# Replacements in a nanobody against a DUF1844 protein

The target is a DUF1844 domain-containing protein from Acidobacteriota.

Target sequence: MELSGHSAEELEMTFERFMASLYMTAMLQLGLMQEEGGKPRLDVIGARQTIDTLSLLSEKTKGNLTAAEENFLQNVLYELRMAYVEVTNALTRPPQAPIKGTGTR

Starting nanobody, numbered sequentially along its chain: QVQLQESGGGLVQAGGSLRLSCAASGSLTMFNSMGWYRQAPGKQRELVAAITRYGVTMYANSVKGRFTISRDNAANTVYLQMNSLKPEDTAVYYCNVKLFLVLFREEDYWGQGTQVTVSS

Predicted structure:
Amino acid sequence: MELSGHSAEELEMTFERFMASLYMTAMLQLGLMQEEGGKPRLDVIGARQTIDTLSLLSEKTKGNLTAAEENFLQNVLYELRMAYVEVTNALTRPPQAPIKGTGTR
Amino acid sequence: QVQLQESGGGLVQAGGSLRLSCAASGSLTMFNSMGWYRQAPGKQRELVAAITRYGVTMYANSVKGRFTISRDNAANTVYLQMNSLKPEDTAVYYCNVKLFLVLFREEDYWGQGTQVTVSS
């Protein structure tokens, strides 16, 4: 059965679509993406929770993913973990003073 | 600044294949995506496919299974393999690079567009 303008395959949730939705959620929470017209809100605690959810899904799906699903999930986790570290480092870093000692000359 | 050089468009018969490529020059941020959007006459520009530096891919539902995106990070070049082309895929395809900057800053760079025409 097809819905208007869509095949049945296009309506199905897949593992990769679910992971992509969590990826998008975490990237928005980390302030690396912005919804058009949305107000920016940094939510590093929420981002960590989203990443931890993906880590839990990785653990609970061990042995049950196709090679393509496993590769996609590991790429998502790697990128989000790198992004989390970079964003949190940027937030805790003192402002870099021009031409002065430690953060100064 | 990022500059984009697209290639690979053209005229092809339905059921055929084309491969688009786009090379980026300039400085890319640690977090970025490369990909394509397309615009048919009278329609809004829509995402076709994108891939991040770390290999996270996204596809429009209408092309999934037929198109494959890949990138060569050493060359800062993204490729779109377009198989089983349909007349509905006829559009101008624009290469896009998004640079993700912390604190809700992103920068978009666009190619000049390349025409893809799929005849029946």
């Amino acid at each position: 059965m097809e819905l208007s303008g869509h095949s049945a395959e296009e309506l199905e949730m897949t593992f990769e679509r679910f992971m992509a939705s969590l990826y998008m959620t975490a990237m928005l929470q980390l302030g690396l993406m912005q919804e058009e017209g949305g107000k920016p809100r940094l939510d590093v605690i929420g981002a960590r929770q989203t990443i931890d959810t993906l880590s839990l899904l990785s653990e609970k799906t061990k042995g049950n993913l196709t090679a393509a699903e496993e590769n996609f999930l590991q790429n998502v986790l790697y990128e989000l973990r790198m992004a989390y570290v970079e964003v949190t480092n940027a937030l805790t870093r003192p402002p870099q003073a021009p031409i002065k000692g430690t953060g100064t000359r | 600044q990022v500059q984009l050089q697209e290639s690979g468009g053209g005229l092809v018969q339905a059921g055929g294949s084309l491969r688009l490529s786009c090379a980026a020059s300039g400085s890319l941020t640690m977090f970025n995506s490369m990909g394509w959007y397309r615009q048919a006459p009278g329609k809004q520009r829509e995402l076709v496919a994108a891939i991040t530096r770390y290999g996270v891919t996204m596809y429009a539902n209408s092309v999934k299974g037929r198109f494959t995106i890949s990138r060569d990070n050493a060359a800062n070049t993204v490729y779109l393999q377009m198989n089983s082309l349909k007349p509905e895929d006829t559009a101008v395809y624009y290469c896009n690079v998004k640079l993700f900057l912390v604190l809700f800053r992103e920068e978009d760079y666009w190619g000049q567009g390349t025409q893809v025409t799929v005849s029946s």

All structures and outcomes described here are computational predictions, not measurements.

## Step 1. Thr57Ala

The starting nanobody serves as the current lead. Thr57Ala shortens a CDR2 residue that only grazes target Phe72. The predicted interface is far worse than the lead's. No reliable binding pose emerges, and so slight a contact does not explain why; threonine may support the local backbone shape.

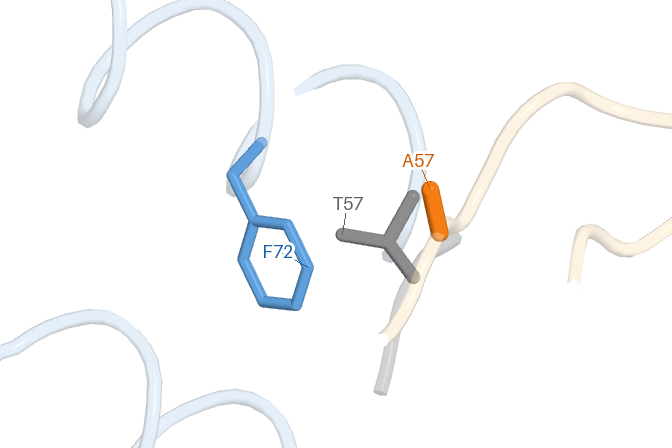
Thr57Ala beside target Phe72, with the old side chain gray, the new one orange and target residues blue. Each close-up shows one of several predicted models, with close polar atoms joined by dashes; the discussion ignores those that don't recur across predictions.

## Step 2. Phe100Tyr/Phe104Gly

Both replacements lie in CDR3. Binder Phe100 rests against target Met27, Leu32 and Met33. Binder Phe104 shares a backbone hydrogen bond with target Gly31 and contacts that residue, Gln34, Pro40, Arg41 and Leu42. Computationally, the variant binds much less favorably than the current lead. Its placement is uncertain, and this step cannot separate the added hydroxyl from the deleted ring.

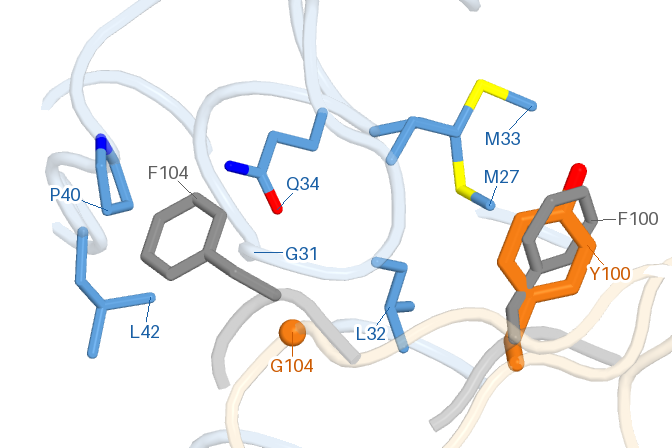
Phe100Tyr/Phe104Gly overlaid on the earlier pose, near target Met27, Gly31, Leu32, Met33 and Pro40.

## Step 3. Met58Trp

Met58Trp enlarges a CDR2 side chain that lies against target Tyr23 and Met24. The replacement is a large predicted loss for binding. No dependable complex results, perhaps because a rigid indole cannot fit where flexible methionine adapts to the helix surface.

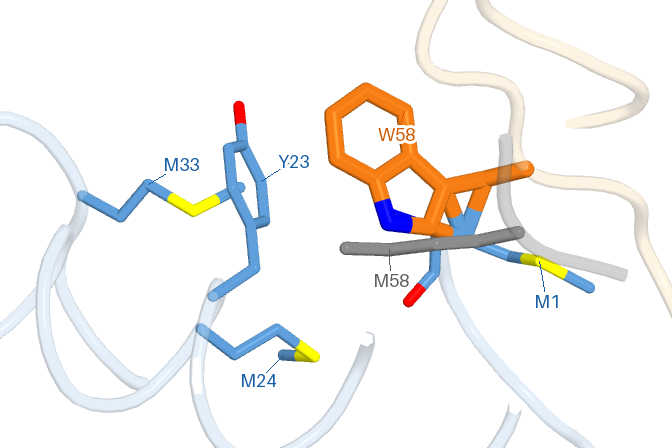
Met58Trp with target Met1, Tyr23, Met24 and Met33.

## Step 4. Val102Gly

Val102Gly removes a CDR3 side chain in light contact with target Gly31, Leu32 and Val87. Predicted affinity falls sharply. The variant has no well-defined pose. Valine may help restrain the loop, whereas glycine allows many more backbone conformations.

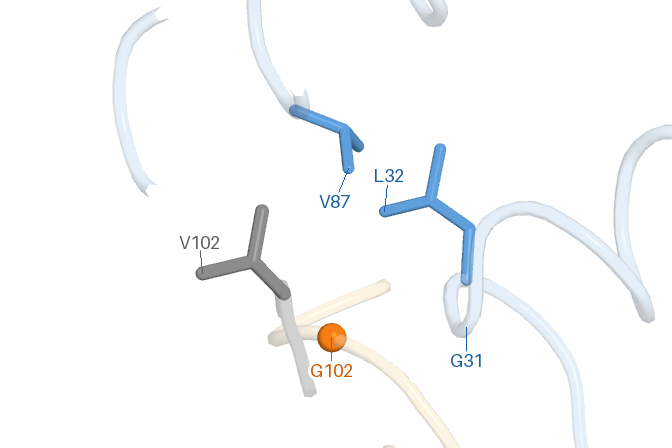
Val102Gly superimposed on the earlier pose, with target Gly31, Leu32 and Val87.

## Step 5. Met58Ser/Phe100Tyr

This step alters binder Met58, which touches target Tyr23 and Met24, and binder Phe100, which touches target Met27, Leu32 and Met33. Following these replacements, the nanobody is expected to bind far more weakly. Its contacts cannot be assigned reliably. Small, polar serine may leave a nonpolar patch uncovered, although its effect is not isolated.

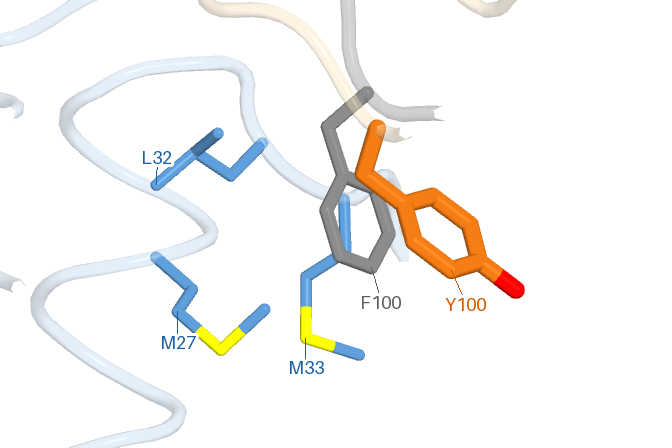
The Phe100Tyr replacement with target Met27, Leu32 and Met33.

## Step 6. Leu103Lys

Leu103Lys introduces a charge at a CDR3 position whose backbone hydrogen bonds to that of target Gly31. When it is applied, contact with the target is predicted to weaken greatly. No convincing pose remains. Lysine could make the same backbone bond, so the likelier cause is its charge or the loss of leucine's nonpolar shape.

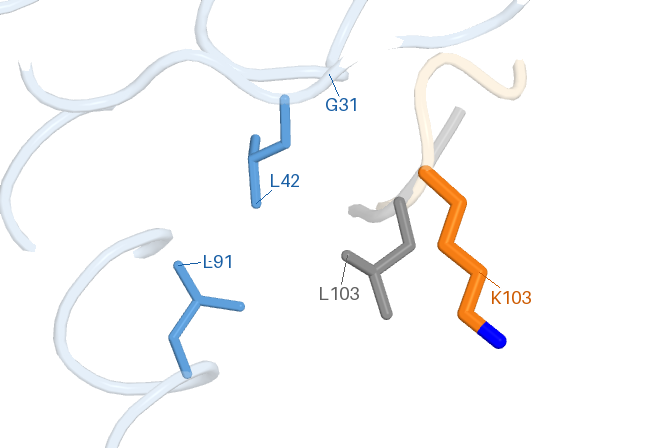
Leu103Lys laid onto the earlier pose, near target Gly31, Leu42 and Leu91.

## Step 7. Thr52Gly

Thr52Gly strips the side chain from a CDR2 residue that both hydrogen bonds to target Glu79 and presses against it. The modelled interface is much poorer than that of the current lead. The binding arrangement becomes uncertain, plausibly because glycine offers neither a hydroxyl for the carboxylate nor bulk to fill the space.

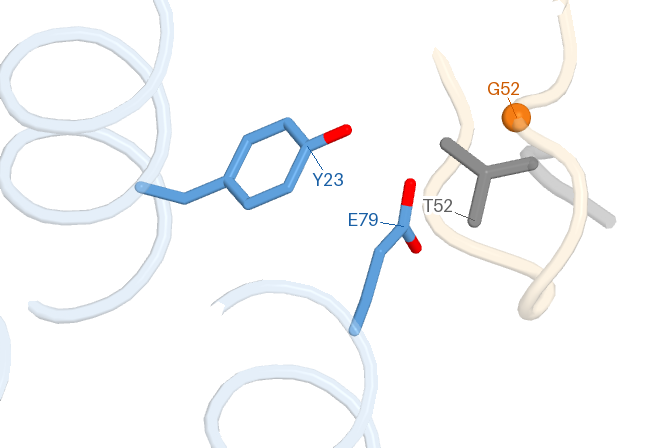
Thr52Gly with target Tyr23 and Glu79.

## Step 8. Val56Ile

Val56Ile adds one carbon to a CDR2 side chain nestled among target Tyr23, Phe72, Asn75 and Val76. In the computation, this variant compares very unfavorably with the current lead. It cannot be placed with confidence. Both residues are nonpolar and beta-branched, which suggests that this helical site has little spare room.

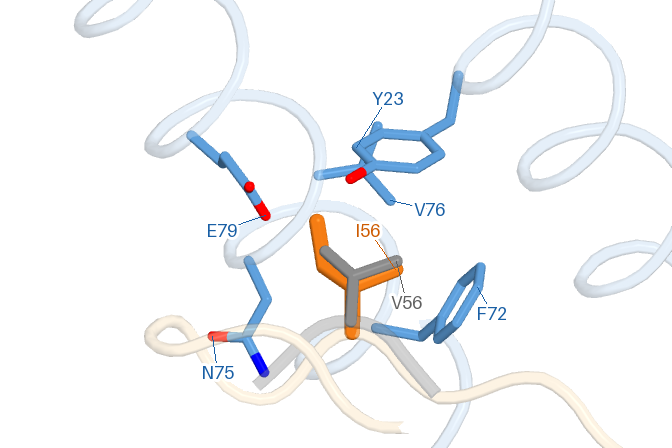
Val56Ile overlaid on the earlier pose, among target Tyr23, Phe72, Asn75 and Val76.

## Step 9. Val56Glu

Val56Glu exchanges the same valine, surrounded by target Tyr23, Phe72, Asn75 and Val76, for an acidic residue. This is a heavy loss for predicted binding. No trustworthy pose is found. Glutamate is probably too long, and its charge would be costly to bury among mostly nonpolar neighbors.

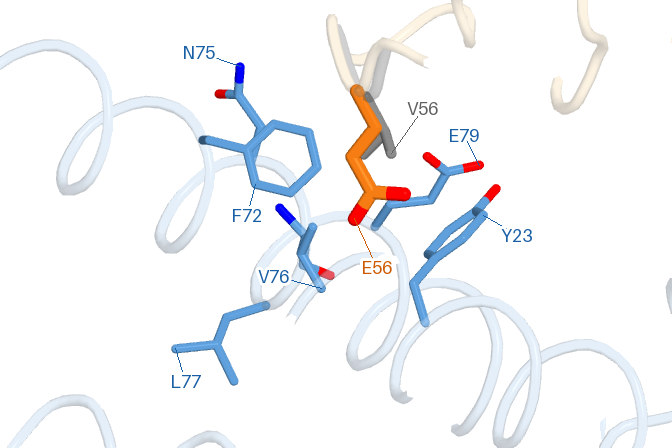
Val56Glu superimposed on the earlier pose, with target Tyr23, Phe72, Asn75, Val76 and Glu79.

## Step 10. Gly55Arg

Gly55Arg adds a long, basic side chain to a CDR2 residue that hydrogen bonds through its backbone to target Asn75. Predicted affinity rises, and the variant becomes the current lead.

Arginine keeps the backbone bond and adds no steady contact of its own. Elsewhere, binder Met30 now meets target Glu86, while binder Phe100 loses touch with target Met27. The local contacts do not explain the gain. Replacing glycine may steady the loop, or positive charge may suit a target helix that carries Glu79 and Glu86.

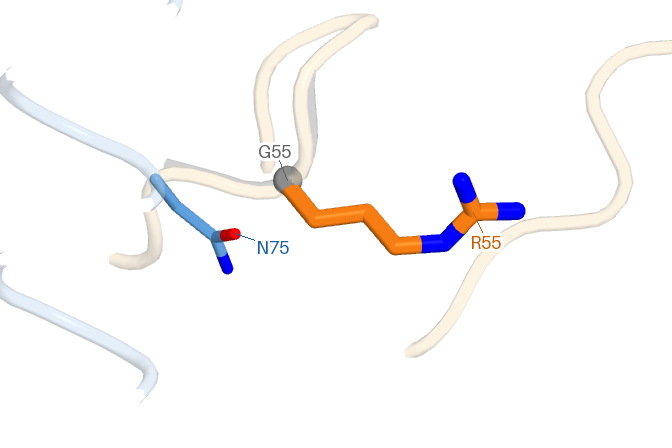
Gly55Arg beside target Asn75.

## Step 11. Phe104Gly/Glu107Asp

Two CDR3 residues change. Binder Phe104 bonds to the backbone of target Gly31 and lies against that residue, Gln34, Pro40, Arg41 and Leu42, whereas binder Glu107 has no persistent target contact. With both replacements, the nanobody is predicted to bind more strongly, and it becomes the current lead, retaining Arg55.

Gly104 only brushes target Gly31, Gln34 and Pro40. Binder Phe100 regains target Met27, and binder Asn61 parts from target Glu10. Removing the ring may let CDR3 settle differently, but neither replacement can be credited alone. Phe104Gly also belongs to the losing pair in step 2, so its effect may depend on the surrounding sequence.

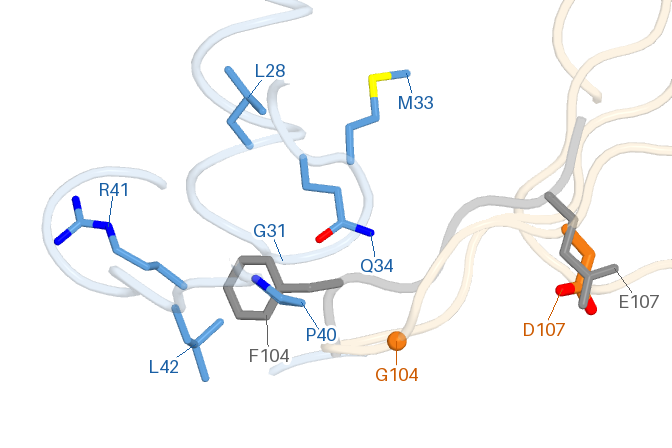
Phe104Gly/Glu107Asp with target Gly31, Gln34, Pro40, Arg41 and Leu42.

## Step 12. Tyr54Phe/Gly104Ser

This pair removes the hydroxyl from binder Tyr54, which leans on target Tyr78 and Glu79, and adds a side chain to binder Gly104, which skims target Gly31, Gln34 and Pro40. The computed interface is far worse than the current lead's. The pose is unresolved. The tyrosine hydroxyl may suit its polar surroundings, or serine may disturb CDR3; the two effects cannot be told apart.

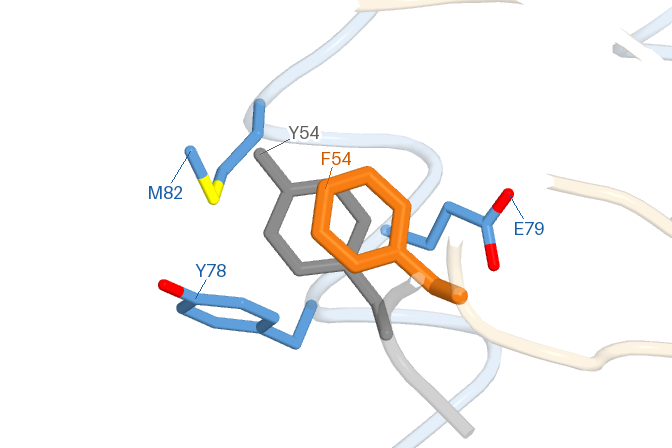
The Tyr54Phe replacement with target Tyr78, Glu79 and Met82.

## Step 13. Arg55Gly

Arg55Gly restores the starting residue where the binder backbone bonds to target Asn75. Computationally, the variant binds far less well than the current lead. It lacks a reliable pose. Together with step 10, this favors arginine over glycine in two sequence backgrounds, probably for a reason beyond the backbone bond that both can form.

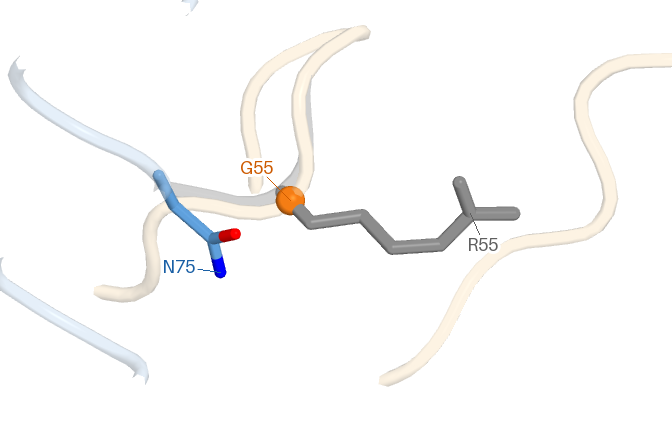
Arg55Gly laid onto the earlier pose, beside target Asn75.

## Step 14. Phe31Leu/Val102Gly

Both side chains shrink. Binder Phe31, in CDR1, covers target Glu79, Met82, Ala83 and Glu86, and binder Val102 rests on target Leu32 in the current lead. The pair is a major predicted loss for binding. No clear binding mode survives. Leucine may cover the helix less well than an aromatic ring, but Val102Gly is damaging alone in step 4 and could account for the result.

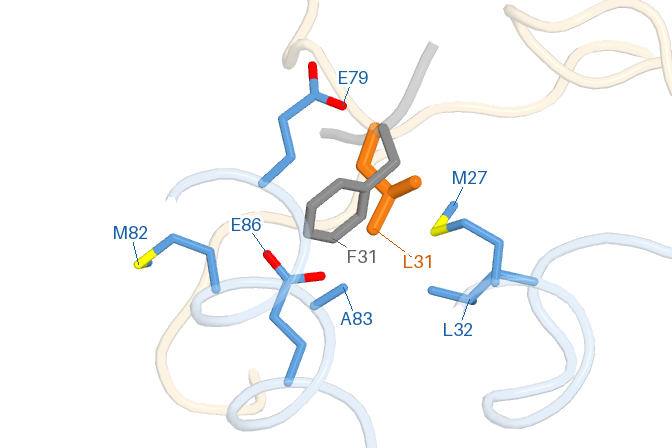
The Phe31Leu replacement with target Glu79, Met82, Ala83 and Glu86.

## Step 15. Thr52Gly

Thr52Gly is now made in the current lead, where threonine still touches target Glu79 and hydrogen bonds to it. Predicted affinity drops steeply. As in step 7, the pose is uncertain, suggesting that the replacements carried forward do not compensate for losing this polar contact.

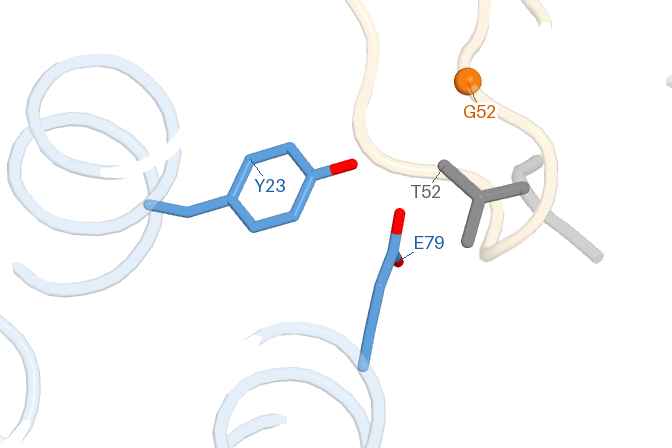
Thr52Gly near target Tyr23 and Glu79.

## Step 16. Phe100Tyr

Phe100Tyr, made alone, adds a hydroxyl to the CDR3 ring that lies against target Met27, Leu32 and Met33. After this replacement, the nanobody is expected to bind more strongly, and it becomes the current lead.

Tyrosine touches the same target residues, so the contacts do not explain the gain. Its ring may preserve the packing while its hydroxyl reaches water. The losses in steps 2 and 5 may therefore reflect the accompanying replacements or the earlier background.

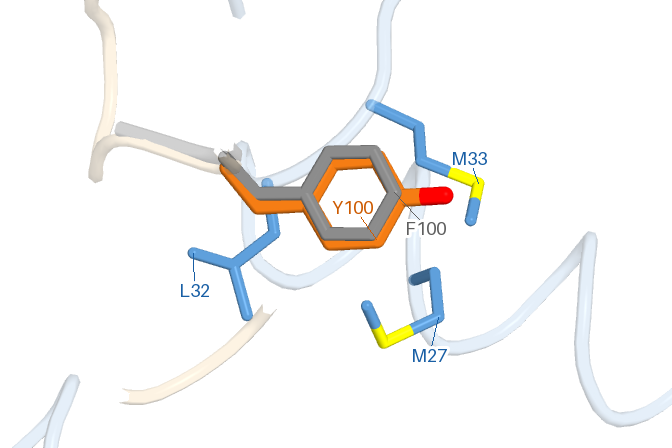
Phe100Tyr against target Met27, Leu32 and Met33.

## The resulting design and the target's preferences

The best design overall carries Gly55Arg/Phe100Tyr/Phe104Gly/Glu107Asp. Its interface is modelled with confidence, and its predicted binding is far better than that of the starting nanobody.

Final sequence: QVQLQESGGGLVQAGGSLRLSCAASGSLTMFNSMGWYRQAPGKQRELVAAITRYRVTMYANSVKGRFTISRDNAANTVYLQMNSLKPEDTAVYYCNVKLYLVLGREDDYWGQGTQVTVSS

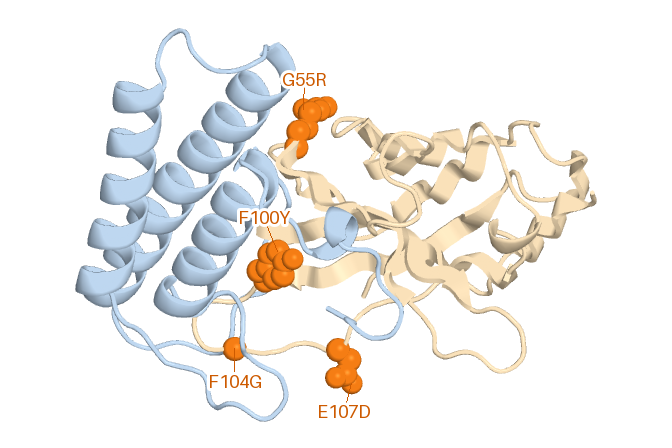
The whole final complex, with the target pale blue, the binder pale orange and side chains that differ from the start as orange spheres.

Along the target's helices, the predictions favor a closely fitted CDR2. Binder Thr52 supplies a hydrogen bond to target Glu79, and binder Tyr54 lies against target Tyr78 and Glu79. Arginine is preferred to glycine at position 55, whose backbone bonds to target Asn75. Position 56 calls for compact, nonpolar valine among target Tyr23, Phe72, Asn75 and Val76, and position 58 for flexible methionine against target Met24. In CDR1, Met30 and Phe31 cover the target helix around Glu86. The framework adds a hydrogen bond from Asn61 to target Arg17 and a salt bridge from Lys64 to target Glu16, neither tested by replacement.

Against target Met27, Leu32 and Met33, the predictions favor an aromatic ring at binder position 100, preferably tyrosine in the final background. Nonpolar Val102 and Leu103 of the binder meet target Val87 and Leu42, respectively, and the Leu103 backbone bonds to target Gly31. A large side chain at binder position 104 is dispensable alongside Arg55 and Asp107.

The predictions disfavor glycine at binder positions 52, 55 and 102, extra bulk at 56 or 58, glutamate at 56, alanine at 57 and lysine at 103. Even residues with little target contact can matter, and a replacement from a losing pair can still help in another sequence background.